# Editing a minibinder against a BetI-type repressor protein

The target was a BetI-type transcriptional repressor C-terminal domain-containing protein from Sphingomonas.

Target sequence: MPLVSIEITTVAIRCWRLARDAGAPVQRRLYDALARFEAGVLAPVFDALLGACEAALGRRIEAGTSIARSADERLVLAMLDGSQAARGSVGCDAGTASVLDGAIRSTRIMLSLATART

Starting binder sequence: MTDEELKKKVKKLIRNNRFQFLKLVYPDWTDEEIDEELDEGDEELQEIEDNWDEYKEVVKDVLS

Folding the sequences together gives this model.
């Protein structure tokens, strides 16, 4: 995965976590946070992805710090990179896994198209 | 899947994402107004249509 895609995804996860914790408008916050990458258009797809991830995990996604990515951030990146499958990586029912698989596939496509422009 | 099936899926994905994005930018617009805008000449959908041969290779690479 390109370095810019890793950075976009990391910013999206952290923004999403903060917005959810604050009860803020998530997609607007994602739009603003991703604007500097010209990737604000990805706000809806990242919201869907991270919601699906949280549903599959059955717990809160943990964001990392300025010096280290969290295990959850690394898992999301690995699924987007294709090095880990959603099934088998997260213990959840088949319906939840199917939603997560679809969200991963959609995000991989949208992210590749967004980064191909830059 | 065929190249045409892939194109349809990608265009649908982009359209759905553009719909949600336009609701953020134009909160006063109705769903019908957003649909009309997307039908009449959305720049991102047109870019995909005009350059599909290049974009399909990017998408196939990601999905391989």
């Amino acid at each position: 995965m390109p370095l810019v895609s890793i950075e976009i995804t990391t910013v999206a996860i952290r923004c999403w976590r903060l917005a959810r914790d604050a009860g803020a408008p998530v997609q607007r916050r994602l739009y603003d946070a991703l604007a500097r990458f010209e990737a604000g258009v990805l706000a809806p797809v990242f919201d869907a992805l991270l919601g699906a991830c949280e549903a599959a995990l059955g717990r809160r996604i943990e964001a990392g710090t300025s010096i280290a990515r969290s295990a959850d951030e690394r898992l999301v990146l690995a699924m987007l990179d294709g090095s880990q499958a959603a099934r088998g990586s997260v213990g959840c029912d088949a319906g939840t896994a199917s939603v997560l698989d679809g969200a991963i596939r959609s995000t991989r496509i949208m992210l590749s198209l967004a980064t191909a422009r830059t | 899947m065929t190249d045409e099936e892939l194109k349809k899926k990608v265009k649908k994905l982009i359209r759905n994402n553009r719909f949600q994005f336009l609701k953020l930018v134009y909160p006063d617009w109705t769903d019908e107004e957003i649909d009309e805008e997307l039908d009449e000449g959305d720049e991102e959908l047109q870019e995909i249509e005009d350059n599909w041969d290049e974009y399909k290779e990017v998408v196939k690479d990601v999905l391989s």

The site was mostly helical. Target residues Y31, V41, P44, V45, I109, M110 and L113 offered a largely nonpolar surface, accompanied by the arginines R28, R105, R108 and R117. The 64-residue binder met it with helices 1 and 3. All structures and binding effects described here were computed rather than measured, and however plausible, they remain predictions.

## Trial 1: N17M and Q20H

In binder helix 1, N17 hydrogen-bonded to the backbone of target V41 and V45 and touched M110, while binder Q20 rested on target P44. With methionine and histidine in their places, the design ranked lower than the parent sequence, the best design to that point. No reliable pose emerged to explain why.

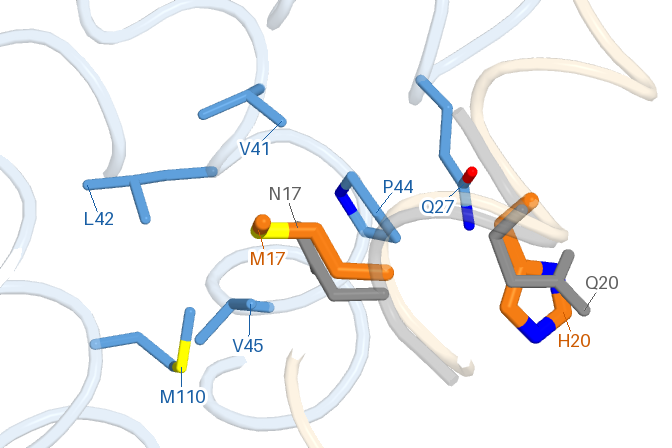
N17M and Q20H near target V41, P44, V45 and M110, with old side chains gray, new ones orange and target residues blue. These views use one predicted model apiece and draw its polar contacts as dashes; only those that persist from model to model count as bonds in the text.

## Trial 2: E44M

E44, in binder helix 3, formed a salt bridge with target R117. Replacing it with methionine was favored by the calculation, and the edit was carried forward. M44 only grazed target V41, M110, L113 and R117, while binder V25 gained contact with target Y31. An uncharged chain may have suited these mostly nonpolar neighbors better.

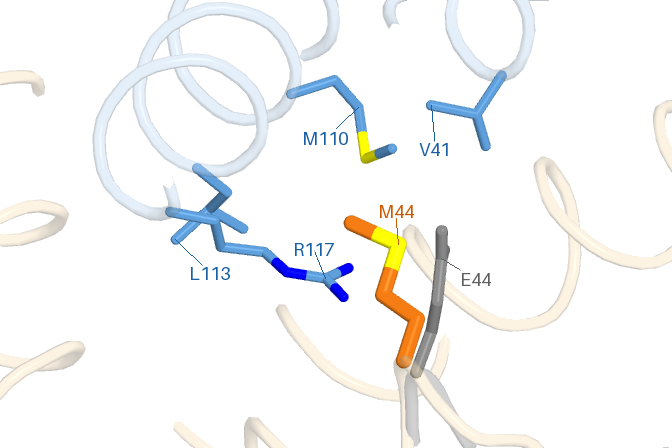
E44M among target V41, M110, L113 and R117.

## Trial 3: F21V and M44L

Valine replaced binder F21, whose ring lay against target Y31, G40 and V41, and leucine replaced the loosely engaged M44. The pair ranked far lower, and the binder could not be placed with confidence. Loss of the ring was a plausible cause, though the edits were not separated.

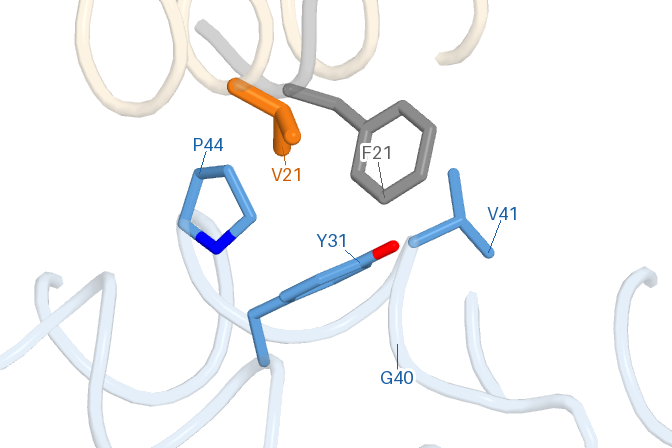
F21V laid onto the parent pose, beside target Y31, G40, V41 and P44.

## Trial 4: E47W and V59Y

Large aromatics replaced two residues of binder helix 3: E47, which brushed target R117, and V59, which brushed target I109 and L113. By the model, this variant was much less likely to bind. Its pose was uncertain, so crowding by either ring was only a possible explanation.

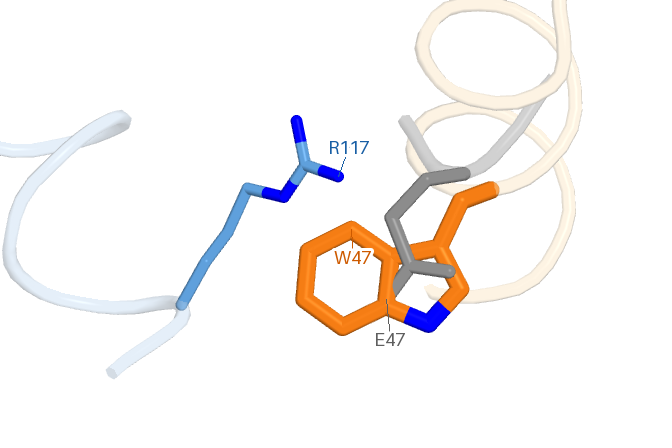
E47W laid onto the parent pose, near target R117.

## Trial 5: F21L and V62W

Binder F21, on target Y31, G40 and V41, became leucine. Binder V62, which touched target R108 and I109 and made a backbone hydrogen bond to R108, became tryptophan. The calculation disfavored the combination. L21 reached target Y31, V41 and P44 but missed G40, and W62 kept only its packing on target R108. Either change in shape could have loosened the fit.

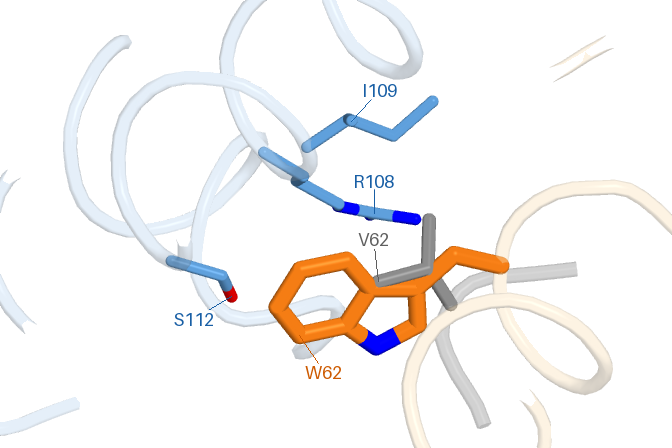
V62W near target R108, I109 and S112, with the old binder laid onto the new pose.

## Trial 6: R18L and F21H

Leucine replaced binder R18, which lightly touched target V41, and histidine took over from F21 at target Y31, G40 and V41. The design ranked far below the parent sequence. Neither new residue held a stable target contact. Histidine's smaller, more polar ring may have matched this patch poorly, although R18L could also have contributed.

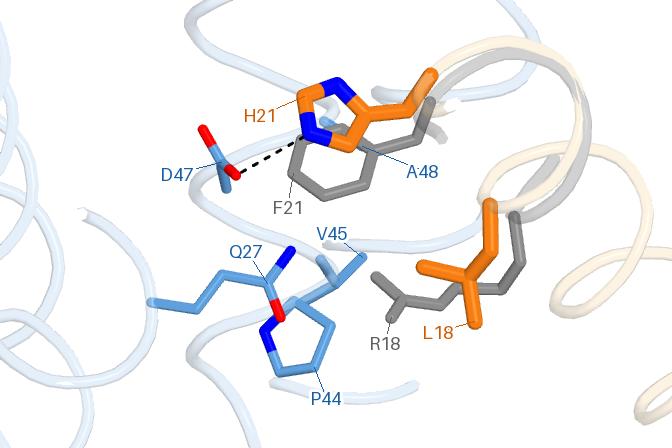
F21H and R18L with target Q27, P44, V45, D47 and A48, the old binder laid onto the new pose.

## Trial 7: F21V and L24I

Valine again replaced the binder's F21 ring beside target Y31. Isoleucine replaced L24, which touched target Q27 and hydrogen-bonded through its backbone to R28. The model judged binding less likely. The binder adopted a different pose, with V21 on target A48, A52 and V99 and I24 on V99, suggesting that F21 had helped anchor the original arrangement.

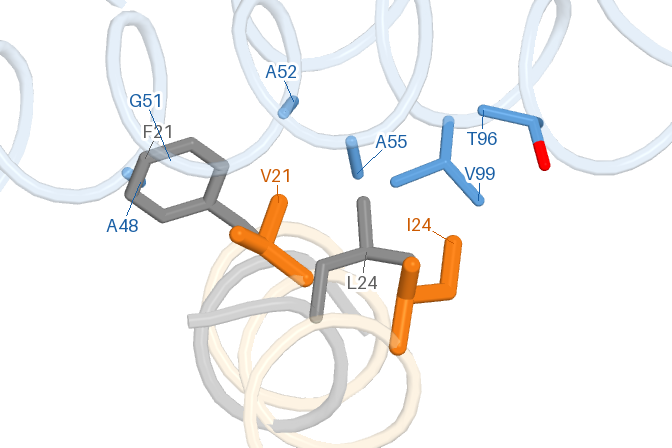
F21V and L24I near target A48, A52 and V99, with the old binder laid onto the new pose.

## Trial 8: F21Y

This edit added just a hydroxyl to the binder ring facing target Y31, G40 and V41. It was strongly disfavored by the calculation. Y21 kept the same partners, binder M44 gained packing on target V41, and binder V62 lost its hydrogen bond to target R108. These shifts hardly explained so large a drop; burying the polar hydroxyl may have been costly.

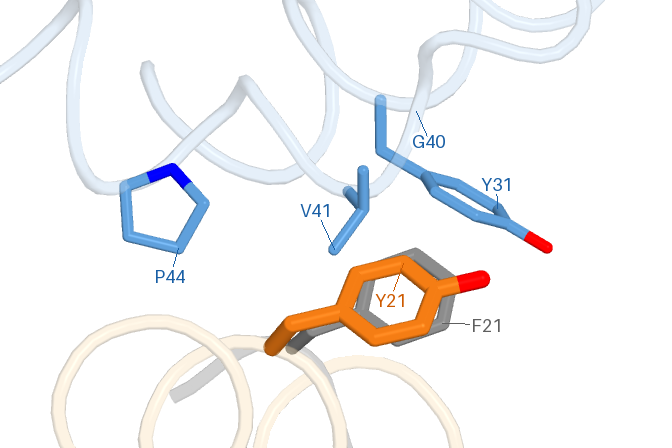
F21Y against target Y31, G40, V41 and P44.

## Trial 9: M44R

Binder M44, in light contact with target V41, M110, L113 and R117, was exchanged for arginine. The result ranked lower. R44 found no lasting partner, and target Y31 was now touched by binder L24 instead of V25. A positive charge probably sat poorly between nonpolar residues and a target arginine.

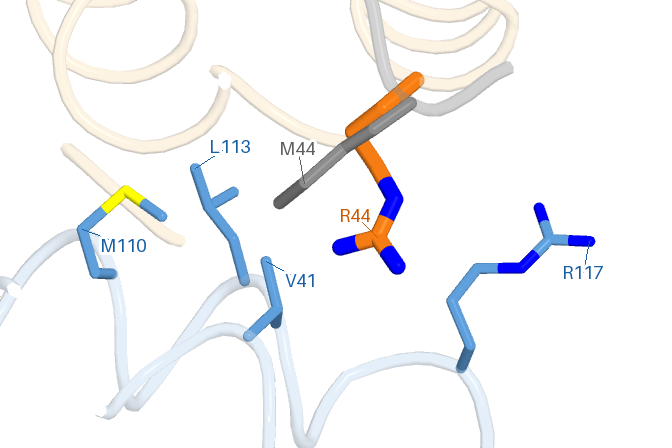
M44R near target V41, M110, L113 and R117.

## Trial 10: L24I and V62I

Isoleucine replaced both binder L24, beside target Q27 and R28, and binder V62, on target R108 and I109. This variant ranked higher and became the parent sequence.

I24 kept the backbone bond to target R28 and packed against Q27, R28, Y31 and P44, while I62 lay against target R105, R108 and I109. Binder R18 and M44 also settled onto target V41, and M44 onto L113. Broader packing likely helped, since even arginine offers a hydrocarbon stem to lean on, but neither edit could be credited alone.

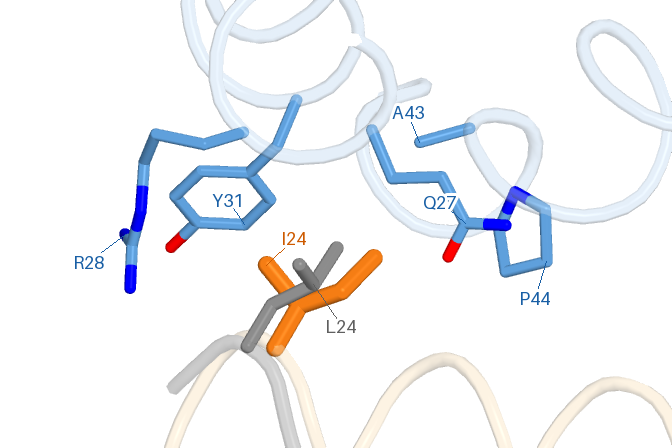
L24I beside target Q27, R28, Y31, A43 and P44.

## Trial 11: K9A

K9, in binder helix 1, had no consistent target contact. Shortening it to alanine left the design less likely to bind, by the model. A9 also stayed clear of the target, yet binder I24 lost target P44, and binder M44 lost target L113 and A114. Any effect was presumably indirect.

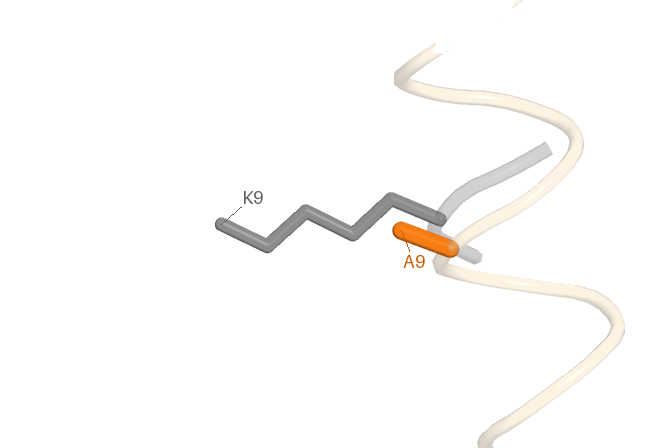
K9A, with no target residue close enough to be drawn.

## Trial 12: N17T and F21V

Small branched side chains replaced binder N17, hydrogen-bonded to the backbone of target V41 and V45, and F21, seated on target Y31, G40 and V41. The pair was disfavored by the calculation. In a changed pose, T17 hydrogen-bonded to target S106 and touched A103, while V21 met target A48, G51, A52 and V99. The resemblance to trial 7 again suggested an anchoring role for F21.

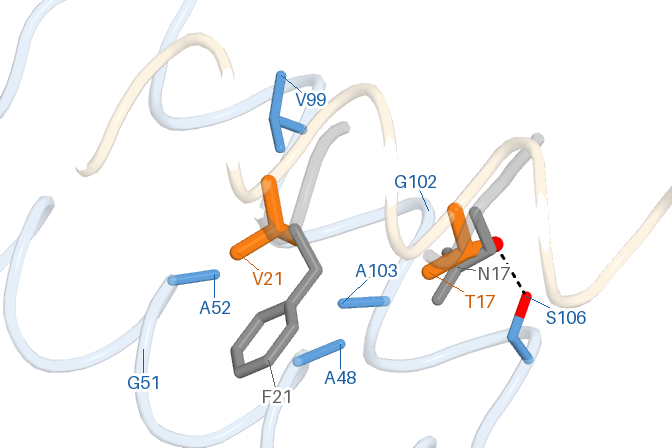
F21V and N17T near target A48, A52, V99, A103 and S106, with the old binder laid onto the new pose.

## Trial 13: E43D and I62K

Binder E43, which had no regular target partner, became aspartate, and I62, on target R105, R108 and I109, became lysine. The design ranked much lower and yielded no dependable pose. Repulsion between lysine and the target arginines was plausible, but E43D could not be excluded.

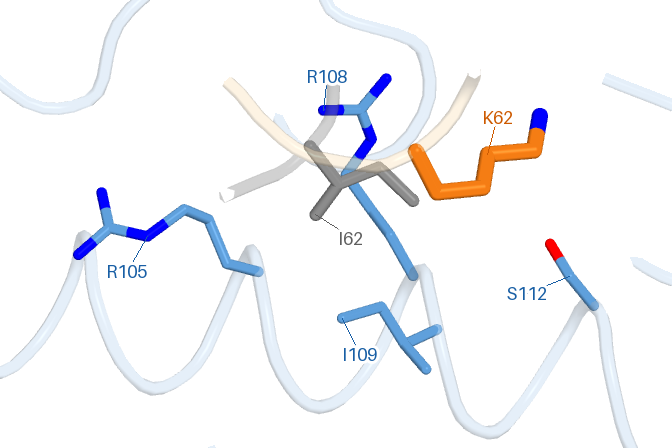
I62K near target R105, R108, I109 and S112.

## Trial 14: N17M and E43D

Methionine replaced binder N17 at target V41, V45 and M110, this time alongside aspartate at the noncontacting E43. Binding became far less likely, by the model. M17 touched target V45 and M110 without the old hydrogen bonds. Binder I24 lost target P44, and binder M44 lost target M110 and A114. The flexible methionine may have packed too little to repay those losses, though E43D was again a possible contributor.

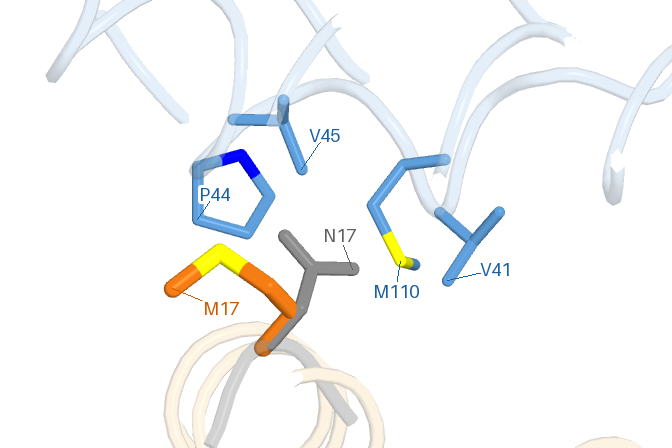
N17M beside target V41, P44, V45 and M110.

## Trial 15: I62H

Histidine alone was substituted for binder I62, which lay across target R105, R108 and I109. The calculation disfavored it heavily. H62 retained only target R108, and binder L63 and S64 lost their backbone hydrogen bonds to target R105. A branched aliphatic side chain here appeared to help seat the binder's C-terminus.

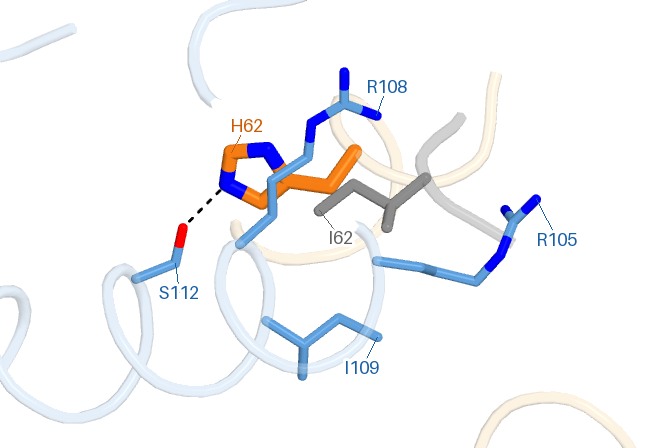
I62H with target R105, R108, I109 and S112.

## Trial 16: L13N

L13, in binder helix 1, nestled against target S106, I109 and M110. Asparagine, similar in size but polar, ranked lower. N13 hydrogen-bonded to target S106 but gave up I109 and M110. Among other shifts, binder N17 lost its bond to target V41. The new hydrogen bond apparently did not make up for the lost nonpolar packing.

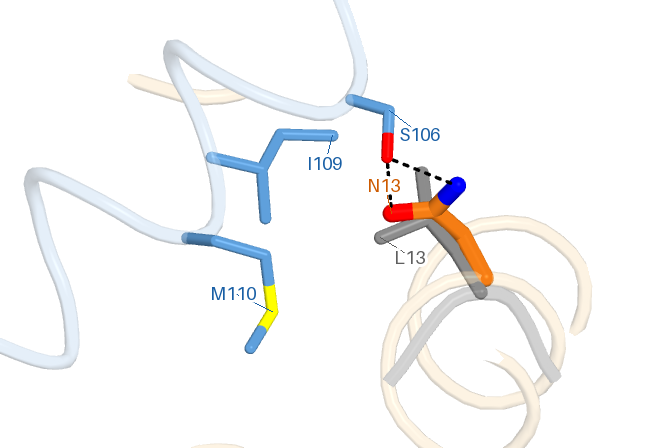
L13N against target S106, I109 and M110.

## Trial 17: I24W and E43Q

Tryptophan replaced binder I24, which contacted target Q27, R28, Y31 and P44, and glutamine replaced E43, which lacked a steady partner. The variant ranked far lower, with no convincing pose. The bulky indole may not have fitted where leucine and isoleucine had, although it was not tested alone.

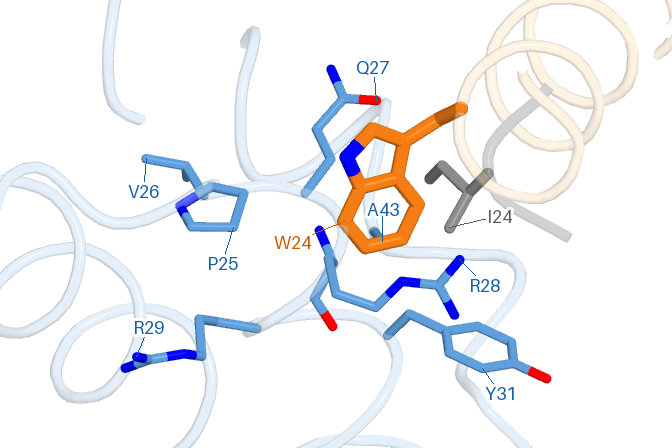
I24W laid onto the parent pose, near target Q27, R28, Y31 and A43.

## Trial 18: N17F and E37R

Binder N17, still hydrogen-bonded to target V41 and V45 and touching M110, became phenylalanine. E37, in binder helix 2 and without a stable target contact, became arginine. The calculation strongly favored the pair, and both edits were kept.

F17 packed against target P44, V45, S106 and M110, while R37 remained unengaged. Binder R18 lost its packing on target V41, as did binder I24 on target R28 and P44. A broad, rigid ring may have filled this surface well enough to outweigh the lost hydrogen bonds, as methionine and threonine seemingly had not. An indirect contribution from E37R remained possible.

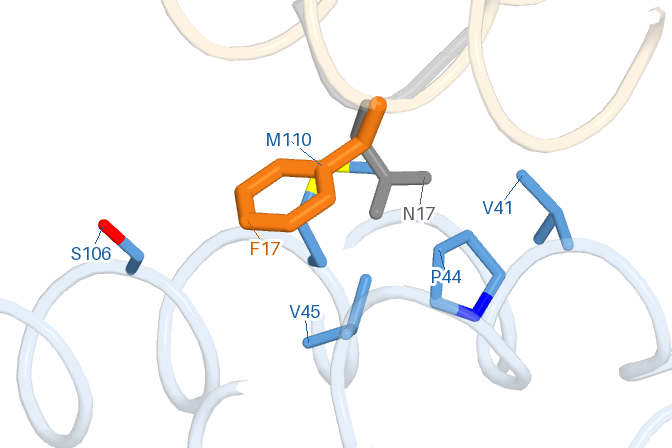
N17F among target V41, P44, V45, S106 and M110.

## The design with N17F, L24I, E37R, E44M and V62I

Trial 18 gave the best design overall. It ranked far higher than the start, and its interface was predicted with confidence.

Final sequence: MTDEELKKKVKKLIRNFRFQFLKIVYPDWTDEEIDERLDEGDEMLQEIEDNWDEYKEVVKDILS

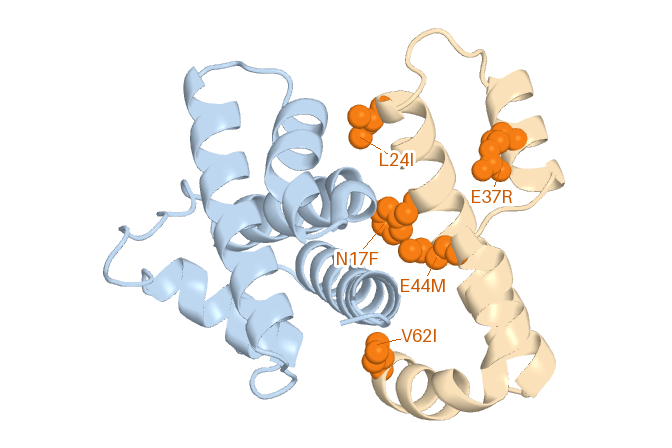
The final complex, with the target pale blue, the binder pale orange and side chains that differ from the start as orange spheres.

## What the predictions favored

The predictions favored a largely nonpolar face on binder helix 1: leucine at 13 against target S106, I109 and M110, phenylalanine at 17 against P44, V45 and M110, phenylalanine at 21 against Y31, G40 and V41, and isoleucine at 24 against Q27 and Y31. On helix 3, they favored methionine at 44 against target V41, M110 and L113, and isoleucine at 62 against R105, R108 and I109, supported by binder Y55, L63 and backbone hydrogen bonds to target R105. The gains at 17, 24 and 62 came from paired edits, so their individual shares were uncertain.

Every variant that replaced binder F21 ranked lower, even with tyrosine. The calculation also argued against asparagine at 13, charge at 44, histidine at 62 and alanine at 9. Paired edits suggested avoiding lysine at 62 and large aromatics at 24, 47, 59 and 62. Overall, well-fitted nonpolar side chains tended to be preferred over side-chain hydrogen bonds or salt bridges at this site.